Engineer: The target is CowN, the N(2)-fixation sustaining protein of Azorhizobium caulinodans: MRASPTPWLSRAEPYCQRESPMNLLTTTPAGDRYVTFNGIDFEGNMARVLAHLRRYIDDPRTGNAFWDRFKARLAAAESGGNAFQDKLLLLHSHVYYMGDLFEDQEDEAALADLRKLEEECF

The starting antibody Fv is: VH: QVQLQESGPGLVKPSQTLSLTCSFSGFSLSTTPSIVGWIRQPSGKGLEWLAHILSRDYKSYNPSLKSRLTISKDTSKNQVSLKITSVTAADTAVYFCARQSPDSLALASWGQGTLVTVSS VL: DIQMTQSTSSLSASVGDRVTITCRASQSVGILLNWYQQKPGKAVKLLIYWTSNLQSGVPSRFSGSGSGTDYTLTISSLQQEDFATYFCQQQFVKRYTFGQGTKLEIK

The predicted pose of the binder on its target:
């Protein structure tokens, strides 16, 4: 059985929306009323959350068949031609499950990085 | 095969607390990450998501109703419960529980619903 | 909140017809858009998840697509058992929201 069926990797649009509510034009220095989002570190946000998650799902005490399937889906996303978008979608669709794990482990640093990923990239 | 069934009081008086129970089979909260949620539908109206609970007790609530909602689980009985405090006629609806599938990551299994009427 | 709008509340069709039901999001929800079927007294049934993926056990006459903020559910050849109410639902943000529903009735 393939570890990651490809249907959920289909896309009609970019997964992370670049047009968040605060994506406004920059005006002249005297009248600047706009904020750009070009400073968002999508790869860094994803990497920090994945690093936290790997500490648990690679450990037999907190890993299981569900997270083994996630790791297979992650490997499939990383080997594909659109790894950034596919990884971001994978994390987005697992937000509840990651929150459940991090909160159960009382890992406040992981929860903070998860909230930052949610707020900036989803 | 995953199955869910709601049970509730049928009739509740205004200002009281509405208590609902979802009993399920075909999966366990103790061994598999799972999400069970509550959705309601007033007569002739659309569906409104209320809350989710996950296997390790992570909870998420509809922000507009959060102050009145409590979701909980009893893993040994395969049950998830919802309480809604200070009910009014606006809480009259069919209440569903549903499970988010680990395969589709969507609400793939629903109960048949239970009608709750709030009336004096 | 992301509002999901199904502008058609009721649609009449005959067995064998091709039917399209539309859903519009108040902002982009990417591919994280699902379709459900509801019949009175029955459990709600997932048809399509993530815009275009057919749920296991759902007939292949059902399909979904999306572009921008517009999403569609298509039934290629309507059967007697397809007369029901259809809801879209976004799961892009934690507060899931549903369209108001489109009731498909026998013409």
């Amino acid at each position: 059985m393939r570890a990651s069926p490809t249907p959920w990797l289909s896309r009609a649009e970019p997964y992370c929306q670049r047009e968040s509510p605060m994506n406004l034009l920059t005006t002249t220095p005297a009248g600047d009323r706009y904020v750009t989002f070009n400073g968002i570190d999508f790869e860094g946000n994803m990497a920090r959350v994945l690093a936290h998650l790997r500490r648990y799902i690679d450990d037999p005490r907190t890993g299981n068949a569900f997270w083994d399937r996630f790791k297979a889906r992650l490997a499939a996303a990383e080997s594909g031609g659109n790894a950034f978008q596919d990884k971001l979608l994978l994390l987005h669709s697992h937000v509840y499950y990651m929150g459940d794990l991090f909160e159960d482990q009382e890992d406040e640093a992981a929860l903070a990085d998860l909230r930052k990923l949610e707020e900036e990239c989803f | 095969q995953v199955q869910l069934q709601e049970s509730g009081p049928g009739l509740v008086k205004p200002s009281q607390t509405l208590s609902l129970t979802c009993s399920f089979s075909g999966f366990s909260l103790s061994t598999t990450p799972s999400i069970v949620g509550w959705i309601r539908q007033p007569s002739g109206k659309g569906l409104e998501w209320l809350a989710h609970i996950l296997s390790r007790d992570y909870k998420s609530y509809n922000p507009s109703l959060k102050s009145r909602l409590t979701i909980s689980k009893d893993t040994s009985k395969n049950q998830v419960s919802l309480k809604i405090t200070s009910v009014t006629a606006a809480d009259t609806a069919v209440y569903f529980c549903a499970r988010q599938s680990p395969d589709s990551l969507a609400l793939a299994s629903w109960g048949q619903g239970t009608l709750v009427t709030v009336s004096s | 909140d992301i509002q999901m709008t199904q502008s058609t509340s009721s649609l009449s069709a005959s067995v064998g017809d091709r039917v399209t039901i539309t859903c519009r999001a108040s902002q982009s929800v990417g591919i994280l858009l699902n379709w459900y079927q509801q019949k009175p007294g029955k459990a709600v049934k997932l048809l399509i998840y993530w815009t275009s993926n057919l749920q296991s056990g759902v007939p292949s006459r059902f399909s979904g697509s999306g572009s921008g903020t517009d999403y569609t559910l298509t039934i290629s050849s309507l059967q007697q058992e397809d007369f029901a109410t259809y809801f879209c639902q976004q799961q892009f943000v934690k507060r899931y929201t549903f369209g108001q529903g489109t009731k498909l009735e026998i013409k």

Analyst: Every structure, gain, loss and neutral effect here is a computational estimate rather than a measurement.

Engineer: Numbering sequentially along the heavy chain (HC) and light chain (LC), what does HC S101L with LC F92H do?

Analyst: Computed binding goes down slightly, so the start remains the reference. LC F92 rests against target H92 and F122, with a backbone hydrogen bond to the former. In a shifted pose, the histidine engages target W8 instead. HC 101 only grazes target Y97 as either residue. Lost aromatic packing may be the cost, but neither substitution is isolated.

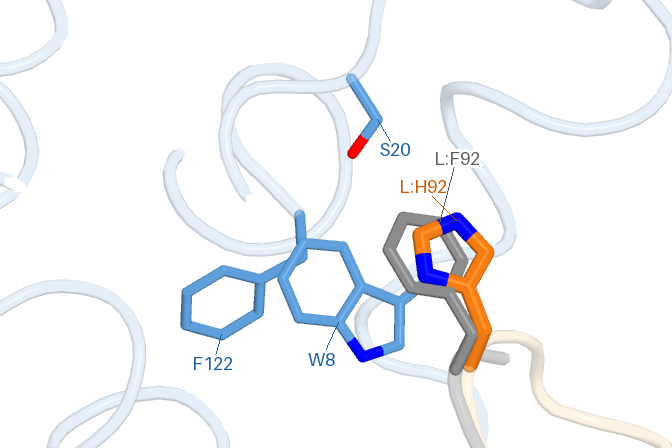
LC F92H near target W8 and F122, with the old binder overlaid on the new pose, the old side chain gray, the new orange and target residues blue. In every panel, a dashed line is a polar contact in that particular model; the text goes by what most predictions agree on, which may be fewer bonds.

Engineer: What about HC D57Y/Q100I?

Analyst: The pair is predicted to be tolerated, and the reference stays. HC 57 trades a backbone hydrogen bond with target D100 for packing against target E103, while HC 100 remains at the fringe of target Y97. The pose is different, which makes that trade hard to interpret.

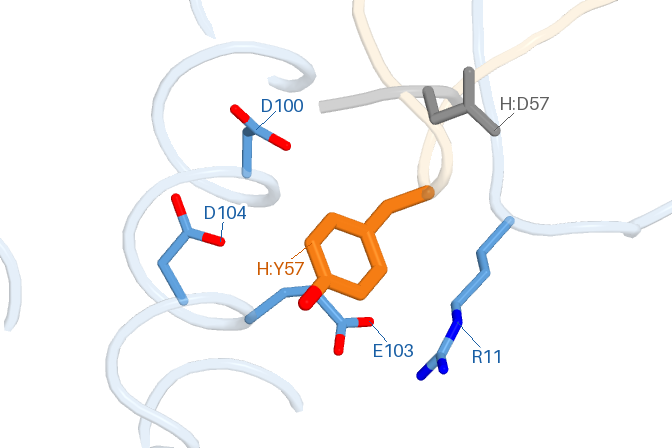
HC D57Y near target D100, E103 and D104, with the old binder overlaid on the new pose.

Engineer: And HC I35M/R56G?

Analyst: Computed binding goes up slightly, making this the reference. Methionine, like isoleucine, lies against target Y96 and Y97. Glycine gives up arginine's packing and its salt bridge to target D104 but keeps the backbone hydrogen bond to target D100. As the pose shifts, HC H52, Q100 and L105 gain packing against target Y96, Y97 and H94, respectively. A flexible methionine and a less bulky CDR-H2 may let the loops settle around the tyrosines.

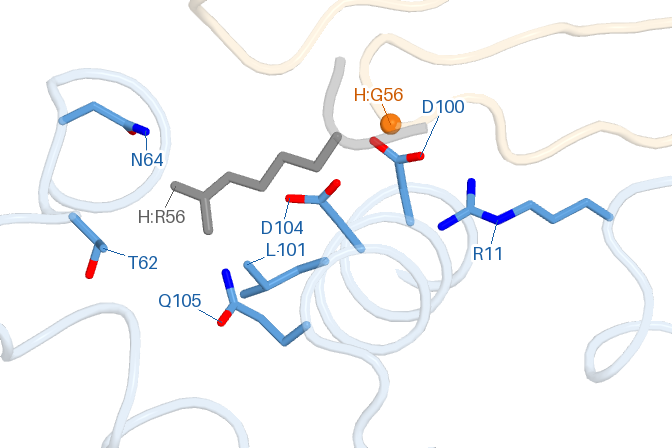
HC R56G beside target D100 and D104.

Engineer: How does HC M35G/S60G fare?

Analyst: It is expected to be a far weaker binder and is dropped. In the reference, HC M35 contacts target Y96 and Y97, and HC S60 also meets target Y96. The variant has no reliable pose, so its contacts are unknown. Two glycines plausibly strip away support for those rings and loosen the backbone.

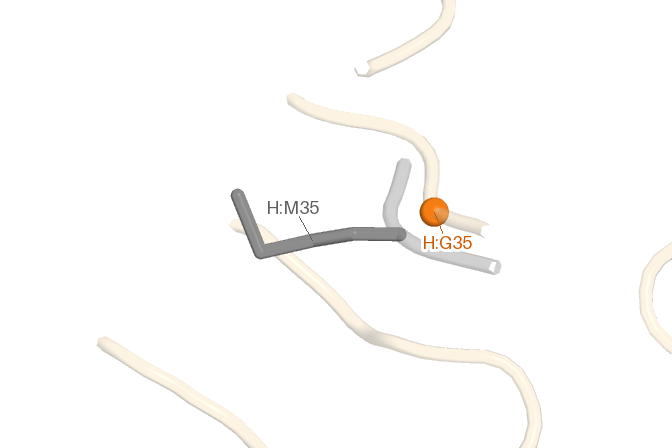
HC M35G, with the old binder overlaid on the new pose.

Engineer: What happens with HC Y58R and LC G30V?

Analyst: This pair is predicted to be advantageous and becomes the reference. Arginine loses the tyrosine's contact with target Y96, keeps the backbone hydrogen bond to target D100 and adds a salt bridge to target E103. A positive charge suits that acidic stretch of helix. Valine reaches target Y15, where glycine had no lasting contact. Either substitution could account for the gain.

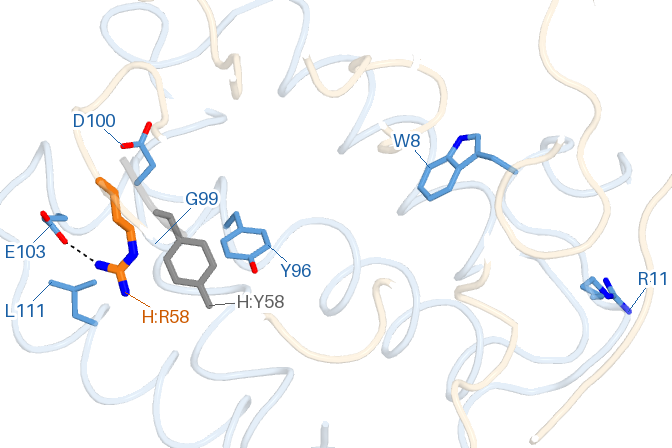
HC Y58R among target Y96, G99, D100 and E103.

Engineer: The next trial combines HC V36I/S60N with LC K94L/R95P. What follows?

Analyst: A slightly stronger binder is expected, and all four are carried forward. LC L94 still leans on target Y96 but lacks lysine's backbone hydrogen bond there, its contact with target V95 and its salt bridge to target E118. HC 60 only brushes target Y96 before and after, and HC 36 and LC 95 make no consistent contact. The contacts do not explain the gain, though proline might stiffen CDR-L3 helpfully.

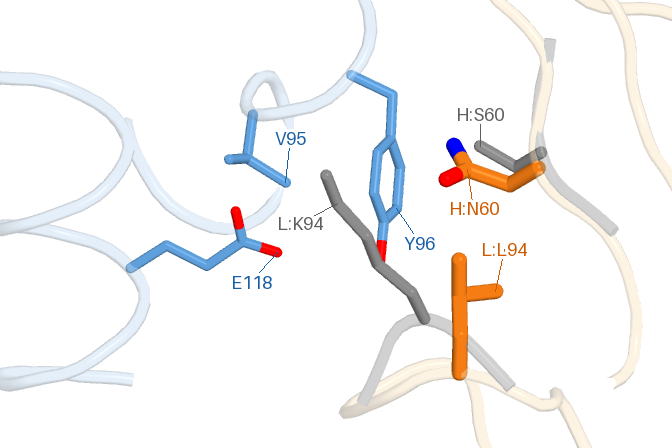
LC K94L and HC S60N with target V95, Y96 and E118.

Engineer: What does LC T51A/Q91N do?

Analyst: Computed binding holds about level, so the reference is unchanged. Alanine loses threonine's marginal contact with target R11, and LC 91 has no regular partner in either form. New contacts elsewhere, including HC L105 against target S93, bring no net benefit.

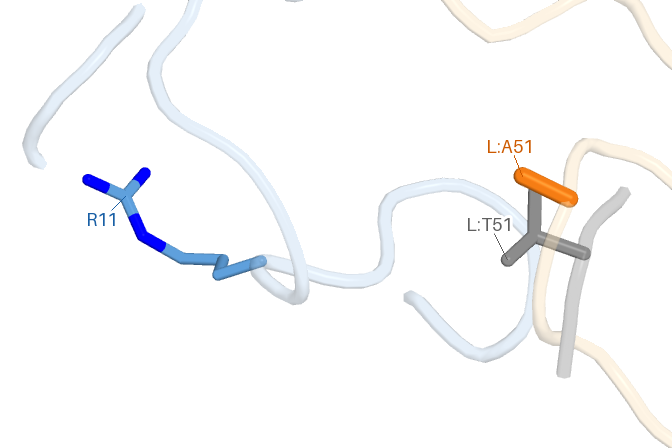
LC T51A near target R11.

Engineer: And HC R58Y with LC V30I?

Analyst: Together they are predicted to be tolerated, but they are not kept. Tyrosine gives up the salt bridge and lies against target Y96 and E103 instead. Isoleucine extends the contact with target Y15 to target P14 and R18. Either the salt bridge is dispensable or the added packing offsets its loss.

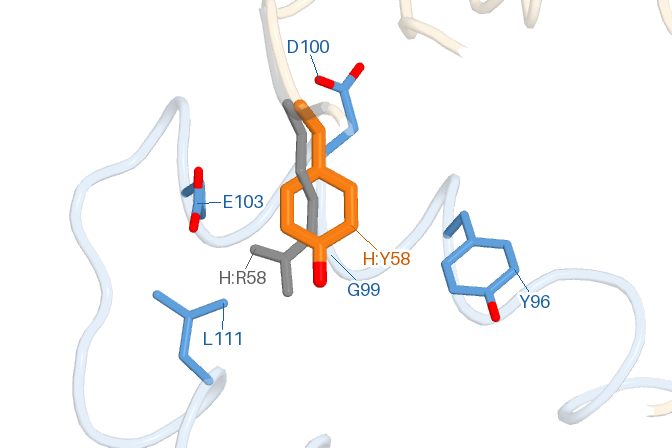
HC R58Y among target Y96, G99, D100 and E103.

Engineer: How about LC V93A/Y96W?

Analyst: Computed binding goes up a little, and this becomes the reference. LC Y96 was hardly reaching the target's own Y96, whereas tryptophan packs against it. LC 93 has no stable contact either way, and HC L105 gains one with target S93. The larger ring probably fills space beside the target tyrosine, although alanine could contribute indirectly.

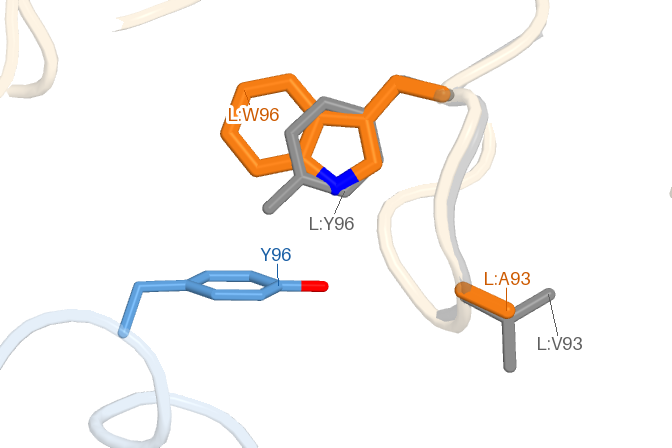
LC V93A/Y96W with target Y96.

Engineer: What comes of HC Q100K with LC W96V?

Analyst: That is predicted to be damaging, so the reference stands. HC Q100 both rests on target Y97 and hydrogen bonds to it, while lysine keeps only the packing. The small valine loses tryptophan's contact with target Y96. The likely cost is a poorer fit around both tyrosines, with each substitution's share unknown.

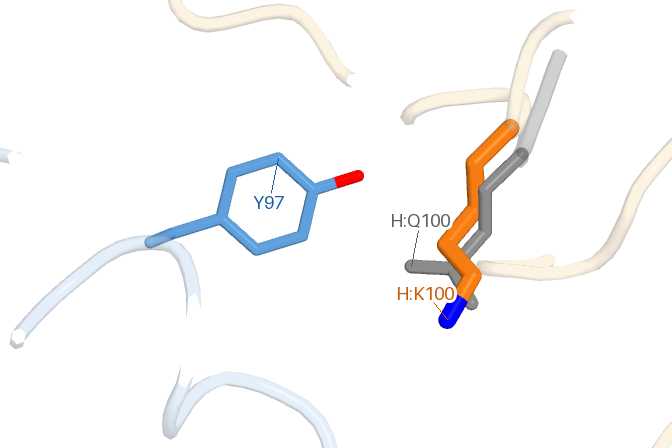
HC Q100K beside target Y97.

Engineer: What about HC L54H/G56R/Q100W with LC F92T?

Analyst: Computed binding goes down sharply, and the set is discarded. In the reference, HC L54 lies across target Y96, Y97 and D100, HC G56 and Q100 hydrogen bond to target D100 and Y97 respectively, and LC F92 covers target H92 and F122. No dependable pose emerges for the variant. A polar histidine and a bulky tryptophan may disrupt the fit around the tyrosines. HC R56 was present at the start, so it seems unlikely to be the sole cause.

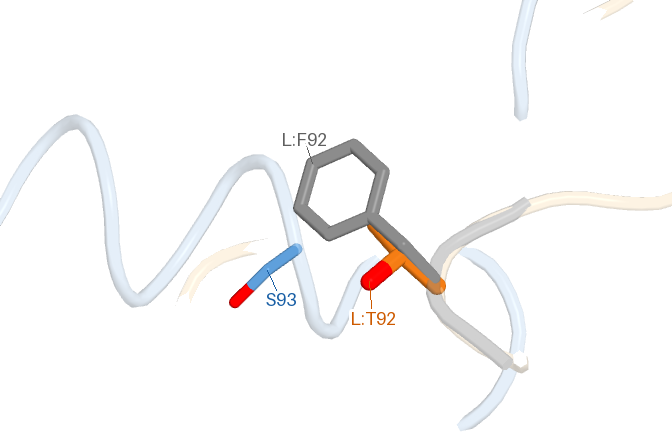
LC F92T near target S93, with the old binder overlaid on the new pose.

Engineer: And LC I31Y/F92T?

Analyst: This is expected to bind about as well as the reference, which stays. LC 31 moves from target L89 to target E13. Threonine retains the backbone hydrogen bond to target H92 but swaps phenylalanine's packing for contact with target R33. The ring is therefore replaceable in this setting, suggesting that the HC substitutions drove the previous trial's loss.

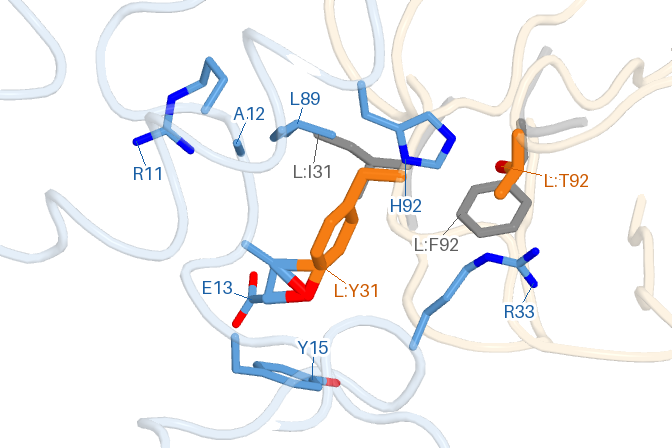
LC I31Y/F92T with target E13, R33, L89 and H92.

Engineer: How does HC D57G/R58Y compare?

Analyst: Computed binding is essentially unchanged, and neither is adopted. Both positions keep their backbone hydrogen bonds to target D100. Tyrosine again exchanges the salt bridge to target E103 for contact with target Y96, which LC W96 now loses. The backbone bonds may matter more here than the particular side chains.

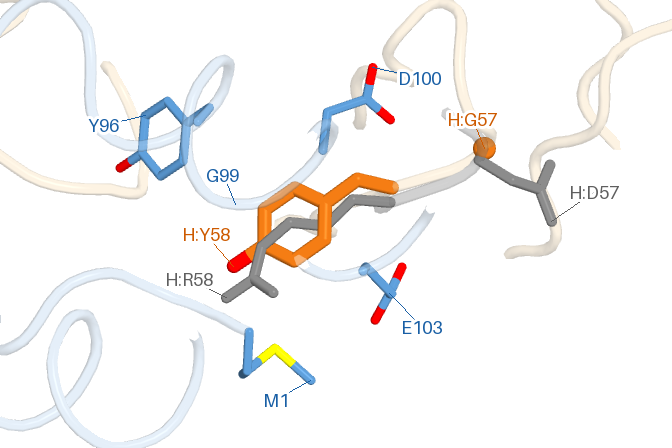
HC D57G/R58Y near target Y96, D100 and E103, with the old binder overlaid on the new pose.

Engineer: What does LC L32S/L94S do?

Analyst: The serines are predicted to be tolerated, without displacing the reference. LC 32 loses its packing against target L89 and only skims target H92, while LC 94 scarcely reaches target Y96. The pose shifts, bringing HC P33 against target W67 and Y97, and HC N60 against target Y96, which may compensate.

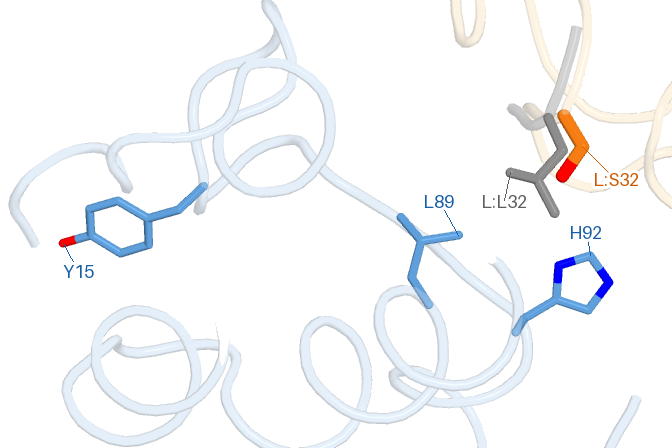
LC L32S near target Y15, L89 and H92.

Engineer: Which design is best overall?

Analyst: The one carrying HC I35M/V36I/R56G/Y58R/S60N and LC G30V/V93A/K94L/R95P/Y96W. It is expected to be a far stronger binder than the start, and its interface is modelled with confidence. Its sequence is: VH: QVQLQESGPGLVKPSQTLSLTCSFSGFSLSTTPSMIGWIRQPSGKGLEWLAHILSGDRKNYNPSLKSRLTISKDTSKNQVSLKITSVTAADTAVYFCARQSPDSLALASWGQGTLVTVSS VL: DIQMTQSTSSLSASVGDRVTITCRASQSVVILLNWYQQKPGKAVKLLIYWTSNLQSGVPSRFSGSGSGTDYTLTISSLQQEDFATYFCQQQFALPWTFGQGTKLEIK

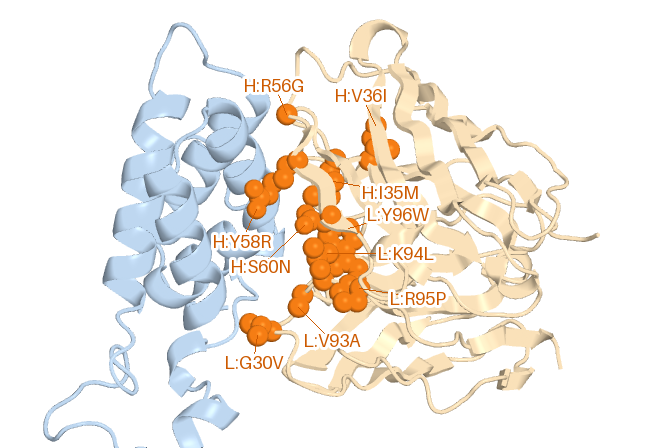
The final complex, with CowN pale blue, the binder pale orange and side chains that differ from the start as orange spheres.

Engineer: What does CowN want from a binder?

Analyst: The predictions favor enclosing target Y96 and Y97 with hydrophobic and aromatic side chains, here HC M35, H52 and L54 and LC W96, plus a hydrogen bond from HC Q100. HC 56 to 58 hold target D100 through backbone hydrogen bonds, with glycine suitable at HC 56 and either arginine or tyrosine at HC 58.

Around that core, HC D103 pairs with target R69, and LC I31, L32, W50 and F92 cover the patch around target L89 and H92. The substitutions tried in that patch can be tolerated when new contacts form. A branched hydrophobic residue at LC 30 may help, although it makes no steady contact in the final model.

The predictions disfavor stripping side chains from around the two target tyrosines, or combinations that put lysine or tryptophan at HC 100. Because every trial changes several residues, these preferences for individual positions remain inferences.